# Side-chain swaps in a minibinder against a DUF3828 protein

The target, a DUF3828 domain-containing protein from Xanthomonadaceae: MHVHYLIIASLALALPACAPATPSAPLDTATEVAICTVEPFDRFIERFSRDTAFQRRTTSDPLIVERYDTAAEPEPRRVESNVALADVAWPVMPSLERLADSGRTHTVASGADGRMDVVIRTPDTSDQQIYVFRQTPCWQLQRVIDESI

The starting binder, 94 residues long: MSEESAKALFELLNYELIVLNALRRGDLGAAIRALNEIVEKKREFLREVPGEMSEEEAERLIDEFVEIIKRGVEEGKSNLEIVIELYRAYRRMR

This is the structural model for those sequences.
Amino acid sequence: MHVHYLIIASLALALPACAPATPSAPLDTATEVAICTVEPFDRFIERFSRDTAFQRRTTSDPLIVERYDTAAEPEPRRVESNVALADVAWPVMPSLERLADSGRTHTVASGADGRMDVVIRTPDTSDQQIYVFRQTPCWQLQRVIDESI
Amino acid sequence: MSEESAKALFELLNYELIVLNALRRGDLGAAIRALNEIVEKKREFLREVPGEMSEEEAERLIDEFVEIIKRGVEEGKSNLEIVIELYRAYRRMR
Repeated sequence: MHVHYLIIASLALALPACAPATPSAPLDTATEVAICTVEPFDRFIERFSRDTAFQRRTTSDPLIVERYDTAAEPEPRRVESNVALADVAWPVMPSLERLADSGRTHTVASGADGRMDVVIRTPDTSDQQIYVFRQTPCWQLQRVIDESI
Repeated sequence: MSEESAKALFELLNYELIVLNALRRGDLGAAIRALNEIVEKKREFLREVPGEMSEEEAERLIDEFVEIIKRGVEEGKSNLEIVIELYRAYRRMR
């Protein structure tokens, strides 16, 4: 990357493509008609993983968030809250293709009634989150369960 | 338990879990790295536990924690179930 690349950057290889005209398809067409496109989960989750704007459009309002309250009396317990979509921190789920950069892995599990879970964890630790999706009629993130301590 | 003591306890337990699972899979490098963190976390935990506990009692409690984690993982218990058992073991010292 360093010193030997000055040669190439010089030149002139800014070839503008001949632009075709004009406009992209309108973005709001699918929104007005039936709201969403029904698709297999593996296609949905690839986009969901990479596209924060898509995450915003496909996360429920409110989002149910579970975590452990380790300071609870008389002993640690699970707590649940309803988080308004406006209060969700984005991205709500990390990029699956970049999990290895932080030493994490994921699995996908199916459940009853079309439920799909994406489980993200750091192996050999308590660090684990479960992202719960349902298809009603299109895929939507409905619950995040943080099981880390 | 104070919030600071609870946090110190759970940080120690995360590193103990890392060691146990790394040894189970034969990853000695990961186990050694986690053992280095455990030494510091044990010192932090011992400073945060109420001062009525002797060093020998604290070390026995930590050994019991290791056994609770090992057994819980082998039995497929959830993280919460394991943590509740650790908390109860700690409270028996009172």

The target site consists mostly of loops: T70 to P76, P123 to S126, and the C-terminal E147 and I149, with Y68 on a strand. The binder meets it with helices 1 and 4.

All structures and outcomes here are computed, not measured. Each round swaps binder residues in the current lead, the best design so far, and is compared with it.

## Round 1: N79->L

N79, on helix 4, packs against target S126 and hydrogen-bonds to the backbone of target S126 and E147. Is N79->L beneficial, detrimental or neutral?

Prediction: Detrimental. The variant cannot be placed reliably on the target. Leucine is close to asparagine in size but lacks its amide, so lost hydrogen bonds are the likely cause.

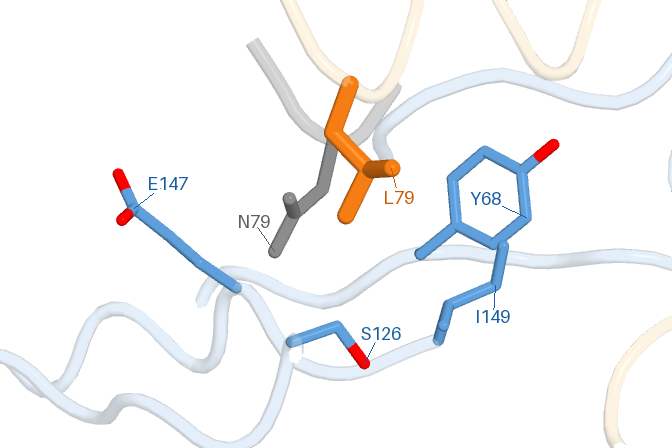
N79->L near target Y68, S126, E147 and I149, with the old side chain gray, the new one orange and target residues blue. Dashes in these pictures mark polar contacts in a single prediction; some don't hold up in repeat predictions, and the text doesn't count them.

## Round 2: L80->F and I84->V

On helix 4, L80 rests against target Y68, P76 and R77, while I84 grazes target E75 and P76. What do L80->F and I84->V do to affinity?

Prediction: They lower it. No trustworthy binding arrangement emerges. An aromatic ring may crowd position 80, though the swaps cannot be judged separately.

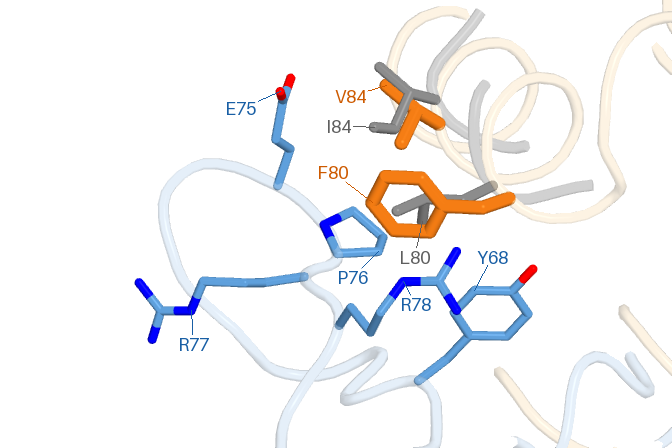
L80->F and I84->V beside target Y68, E75, P76 and R77.

## Round 3: F10->S and N79->F

F10, on helix 1, lies against target T70 and I149, and N79 bonds to the target backbone. Do F10->S and N79->F compromise binding?

Prediction: Yes, binding is compromised. The docking is uncertain. Serine gives up nonpolar surface and phenylalanine gives up hydrogen bonds, and either could be responsible.

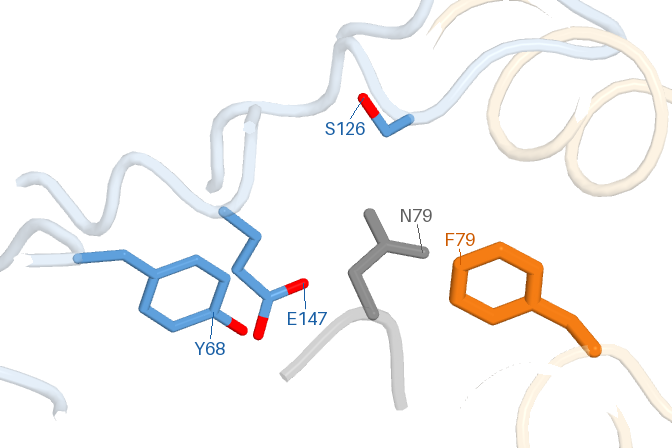
N79->F, overlaid on the earlier pose, near target Y68, S126 and E147.

## Round 4: L17->A

L17, on helix 1, packs against target T125 and S126. Imagine a binder differing from the current lead only by L17->A. How would its affinity compare?

Prediction: Lower affinity. No dependable pose is found. Alanine is probably too short to fill the space beside this loop.

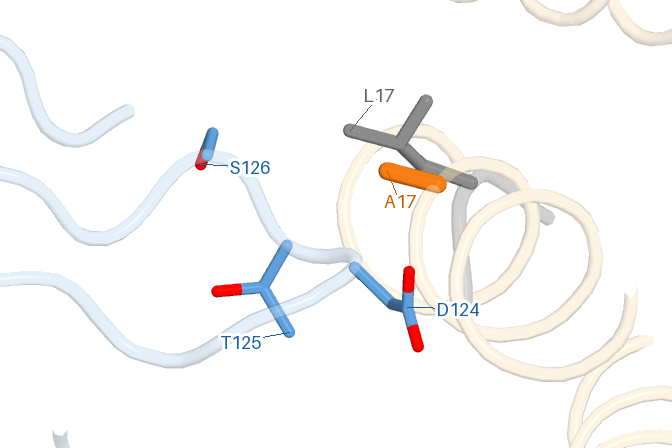
L17->A, overlaid on the earlier pose, near target D124, T125 and S126.

## Round 5: R25->M and R88->F

R25 on helix 1 forms a salt bridge with target D124, and R88 on helix 4 forms one with target E75. Do R25->M and R88->F impair binding?

Prediction: Yes, binding is impaired. The variant's position is unresolved. Neither replacement is charged, so two acidic target residues presumably lose their partners together.

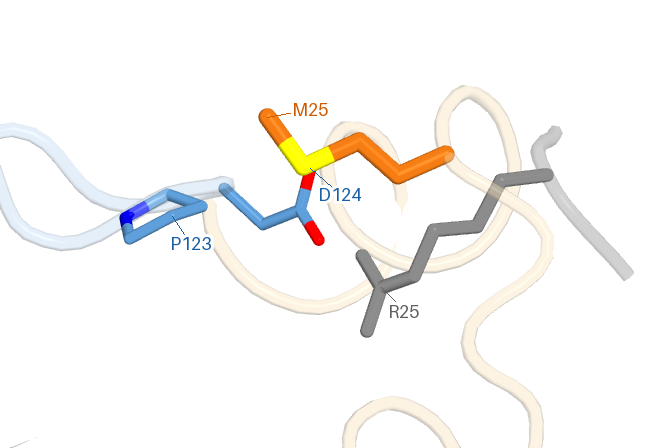
R25->M, overlaid on the earlier pose, near target P123 and D124.

## Round 6: L80->Q and I84->D

L80 contacts target Y68, P76 and R77, and I84 sits at the edge of target E75 and P76. Which label fits L80->Q with I84->D: beneficial, detrimental or neutral?

Prediction: Detrimental. The new contacts cannot be read with confidence. Aspartate may repel target E75, and glutamine may be too long for position 80.

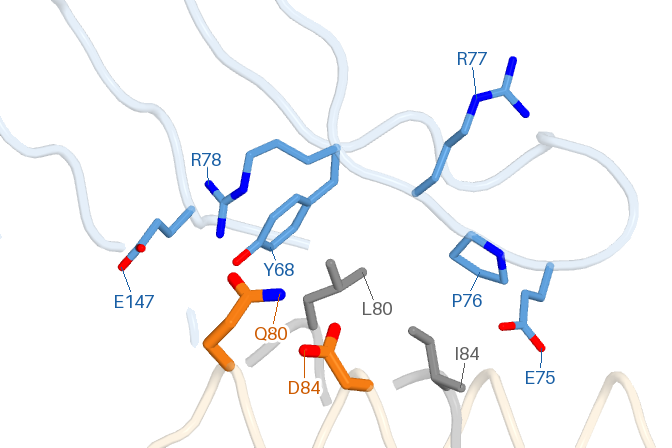
L80->Q and I84->D, overlaid on the earlier pose, near target Y68, E75, P76 and R77.

## Round 7: F10->L and R91->D

F10 packs against target T70 and I149, while R91, on helix 4, hydrogen-bonds to the backbone of target P74. How do F10->L and R91->D affect affinity?

Prediction: They lower it. The complex has no settled geometry. Leucine offers less packing surface, and aspartate brings negative charge toward target E73 and E75, so either swap could contribute.

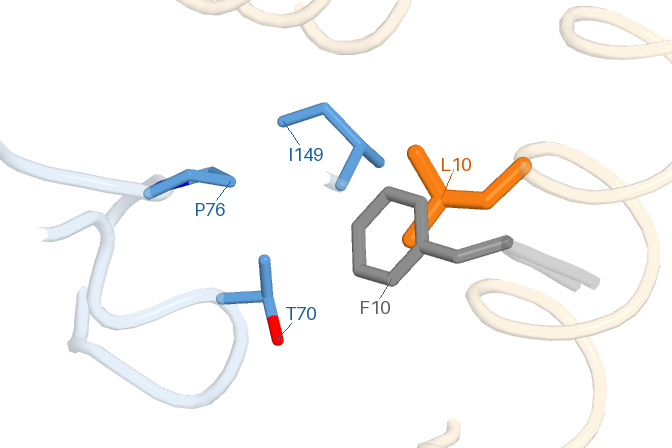
F10->L beside target T70, P76 and I149.

## Round 8: L17->M

L17 leans on target T125 and S126. Does L17->M compromise binding?

Prediction: No, binding is about the same, and the current lead stays. M17 packs against target T125 but no longer S126. Given the alanine result, a sizable nonpolar side chain seems to matter more here than its exact shape.

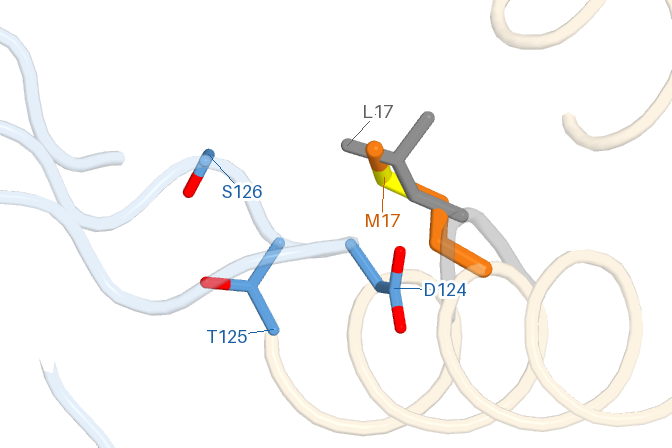
L17->M beside target D124, T125 and S126.

## Round 9: N79->V

N79 reaches the backbone of target S126 and E147. Imagine the current lead with only N79->V changed. How would its affinity compare?

Prediction: Lower affinity. No reliable placement results. Like leucine, valine cannot form side-chain hydrogen bonds, and its branching also suits a helix poorly.

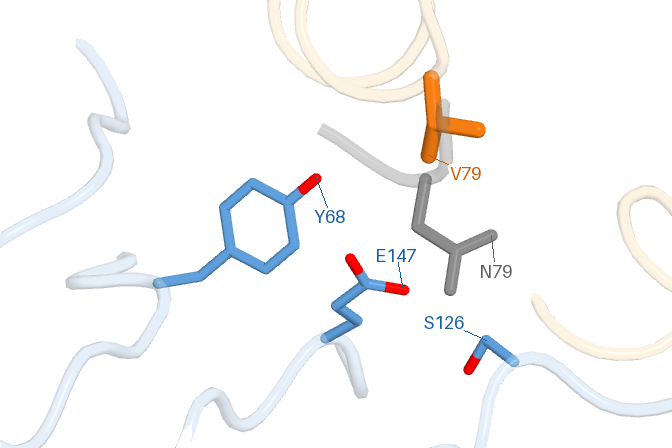
N79->V near target Y68, S126 and E147.

## Round 10: F10->Q and A22->P

F10 covers target T70 and I149, whereas A22, also on helix 1, has no consistent target contact. Do F10->Q and A22->P impair binding?

Prediction: Yes, binding is impaired. The pose is in doubt. Glutamine replaces a nonpolar contact and proline may distort the helix. Each F10 swap has had a companion, so its own cost is unknown.

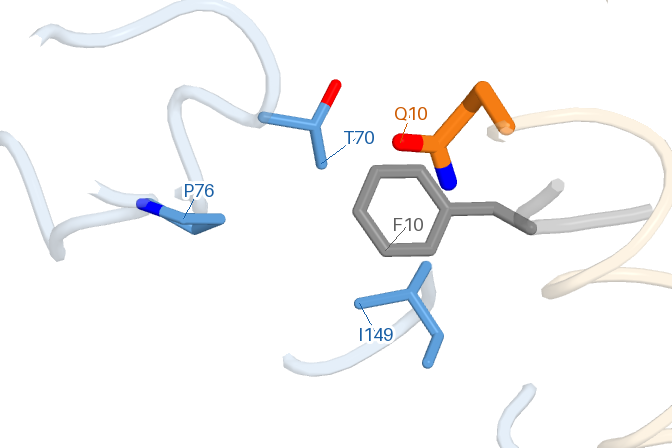
F10->Q, overlaid on the earlier pose, near target T70, P76 and I149.

## Round 11: R91->K

R91 donates a hydrogen bond to the backbone of target P74. Is R91->K beneficial, detrimental or neutral?

Prediction: Roughly neutral, and the current lead stays. The variant's pose is uncertain, so the bond may or may not survive. Keeping a positive charge near the acidic loop could be enough.

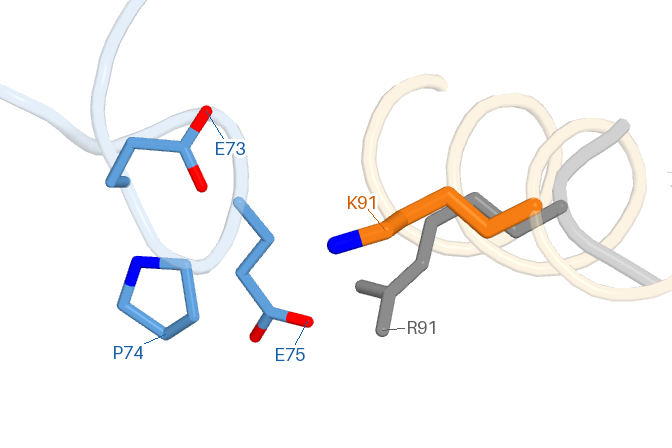
R91->K beside target E73, P74 and E75.

## Round 12: P50->A

P50, on helix 2, makes no lasting contact with the target. What does P50->A do to affinity?

Prediction: It raises it, and this variant becomes the current lead. A50 also stays clear of the target. Binder N21 gains a hydrogen bond to the backbone of target D124, while binder I18 loses its backbone bond to that residue. Removing proline may adjust the helical bundle, but the contacts do not explain the gain.

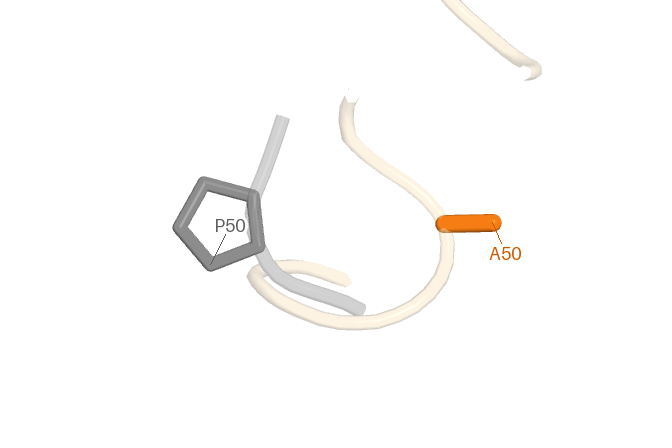
P50->A, with the old binder overlaid on the new pose and no target residue close enough to draw.

## Round 13: A6->R and V83->I

A6, on helix 1, has no regular target contact, and V83, on helix 4, packs against target P76 and I149. Do A6->R and V83->I compromise binding?

Prediction: They don't; they strengthen it greatly, and both are carried forward. R6 only brushes target T70 and A71, I83 keeps valine's partners, and binder Y87 stops packing against target E75. Isoleucine's extra carbon may fill the nonpolar patch better, but neither swap is tested alone.

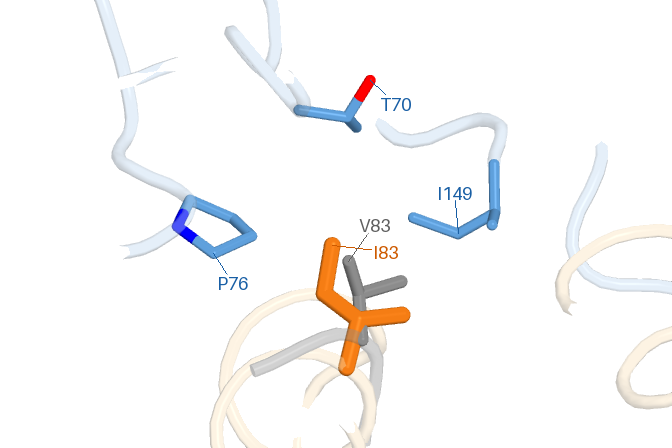
V83->I beside target T70, P76 and I149.

## Round 14: L80->S and I84->V

L80 lies against target Y68, P76 and R77, and I84 now packs against target E75. Imagine the current lead with L80->S and I84->V. How would its affinity compare?

Prediction: Much higher affinity, making this the current lead. S80 still touches target Y68 and hydrogen-bonds to the backbone of target E147. V84 packs against target Y68, E75 and P76. Binder R88 adds packing against target E75, and binder R91 bonds to the backbone of target A72.

Smaller side chains may let helix 4 settle closer. V84 also appeared in round 2, which hints that serine matters, but the background has since changed and neither swap is isolated.

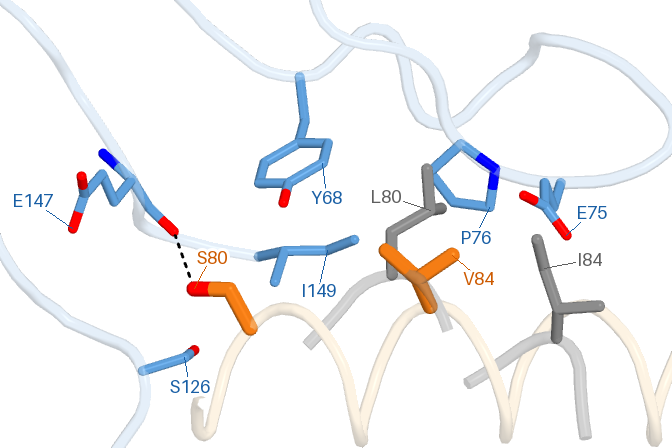
L80->S and I84->V, with the old binder overlaid on the new pose, near target Y68, E75, P76 and E147.

## Round 15: N79->F

N79 now hydrogen-bonds to the backbone of target T125 and packs against target T125 and S126. Does N79->F impair binding?

Prediction: Yes, binding is severely impaired. F79 packs against target D124, T125 and S126 but makes no hydrogen bond. Binder I18 loses contact with target T125, and binder N21 loses both its bond and its packing with target D124. The ring probably pushes this loop away from helix 1.

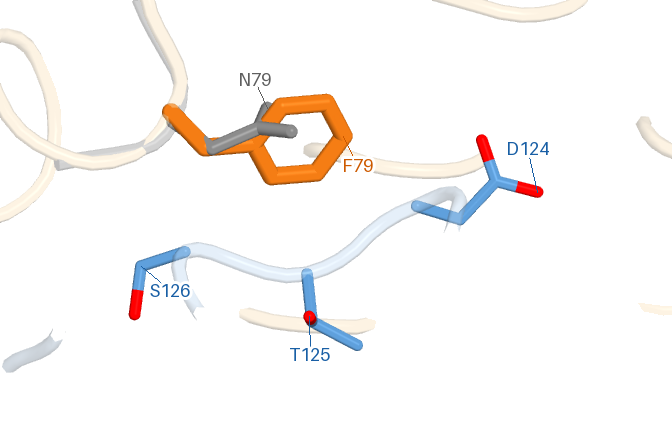
N79->F beside target D124, T125 and S126.

## Round 16: I18->L and N79->H

I18, on helix 1, packs against target D124 and T125, and N79 bonds to the backbone of target T125. Are I18->L and N79->H together beneficial, detrimental or neutral?

Prediction: Strongly detrimental. L18 only skims its two partners. H79 packs along target D124 to S126 and bonds to the backbone of D124, while binder N21 loses its own bond there and binder V84 leaves target P76. Hydrogen bonding alone seems insufficient at position 79, though leucine may share the blame.

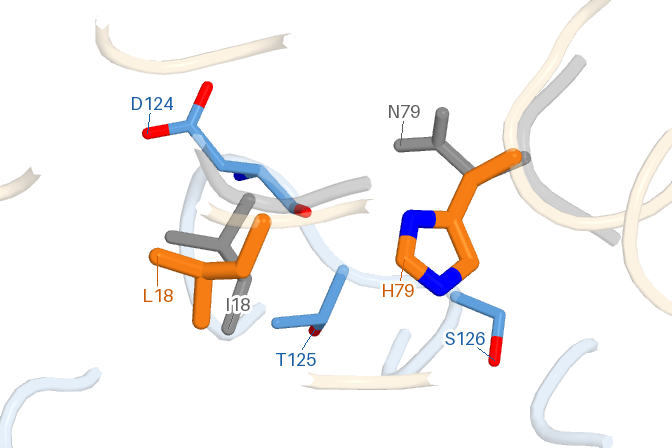
I18->L and N79->H beside target D124, T125 and S126.

## Round 17: L17->A and R88->K

L17 now only grazes target D124, while R88 packs against target E75 and forms a salt bridge with it. What do L17->A and R88->K do to affinity?

Prediction: They lower it sharply. No convincing pose remains. Lysine keeps the charge but may not match arginine's reach. L17->A was already unfavorable alone and may also weaken the binder's own packing, so lysine's share is unclear.

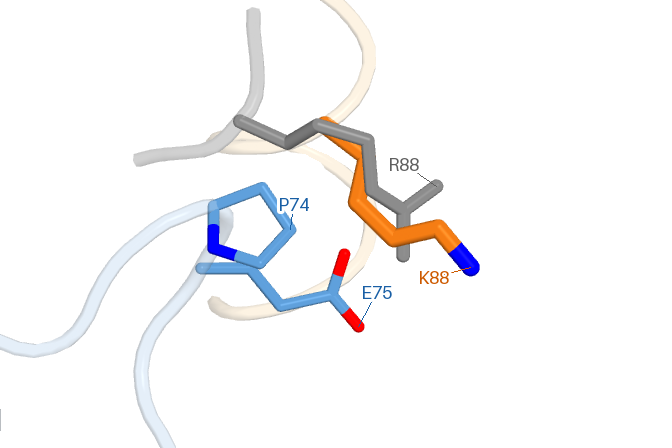
R88->K beside target P74 and E75.

## What this target wants from a binder

The best design comes from round 14 and carries A6->R, P50->A, L80->S, V83->I and I84->V. Its interface is modelled with confidence, and it is predicted to bind far better than the start.

Its sequence: MSEESRKALFELLNYELIVLNALRRGDLGAAIRALNEIVEKKREFLREVAGEMSEEEAERLIDEFVEIIKRGVEEGKSNSEIIVELYRAYRRMR

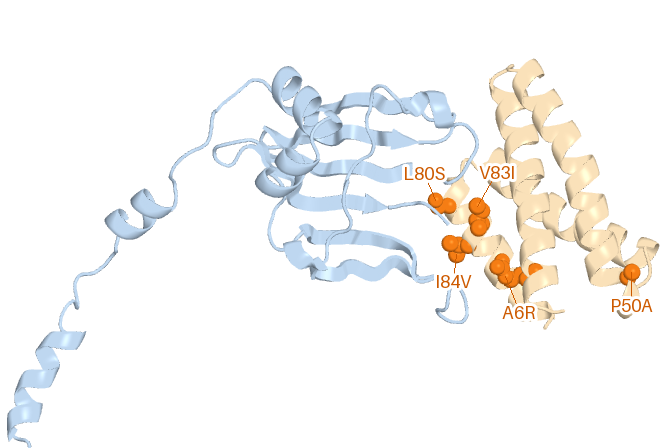
The whole final complex, with the target pale blue, the binder pale orange and side chains that differ from the start as orange spheres.

At the target's D124 to S126 loop, the predictions favor a compact polar side chain at binder position 79, where asparagine outperforms every replacement tried. Binder I18 supplies packing, N21 a backbone hydrogen bond and R25 a salt bridge to target D124. Position 17 appears to need nonpolar bulk even when it makes little target contact.

Along helix 4, they favor a small hydrogen-bonding residue at 80 together with valine at 84, facing target Y68. Binder I83 and Y87 cover the nonpolar target I149, and Y87 also covers target P76. Positive charge suits the acidic loop, with binder R88 pairing with target E75, and binder R91 and R94 with target E73.

The predictions argue against nonpolar or ring-shaped side chains at 79 and alanine at 17. Less certainly, because these swaps came in pairs, they also disfavor replacing F10, enlarging 80, putting proline at 22, removing the arginines at 25 and 88, and placing acids at 84 or 91.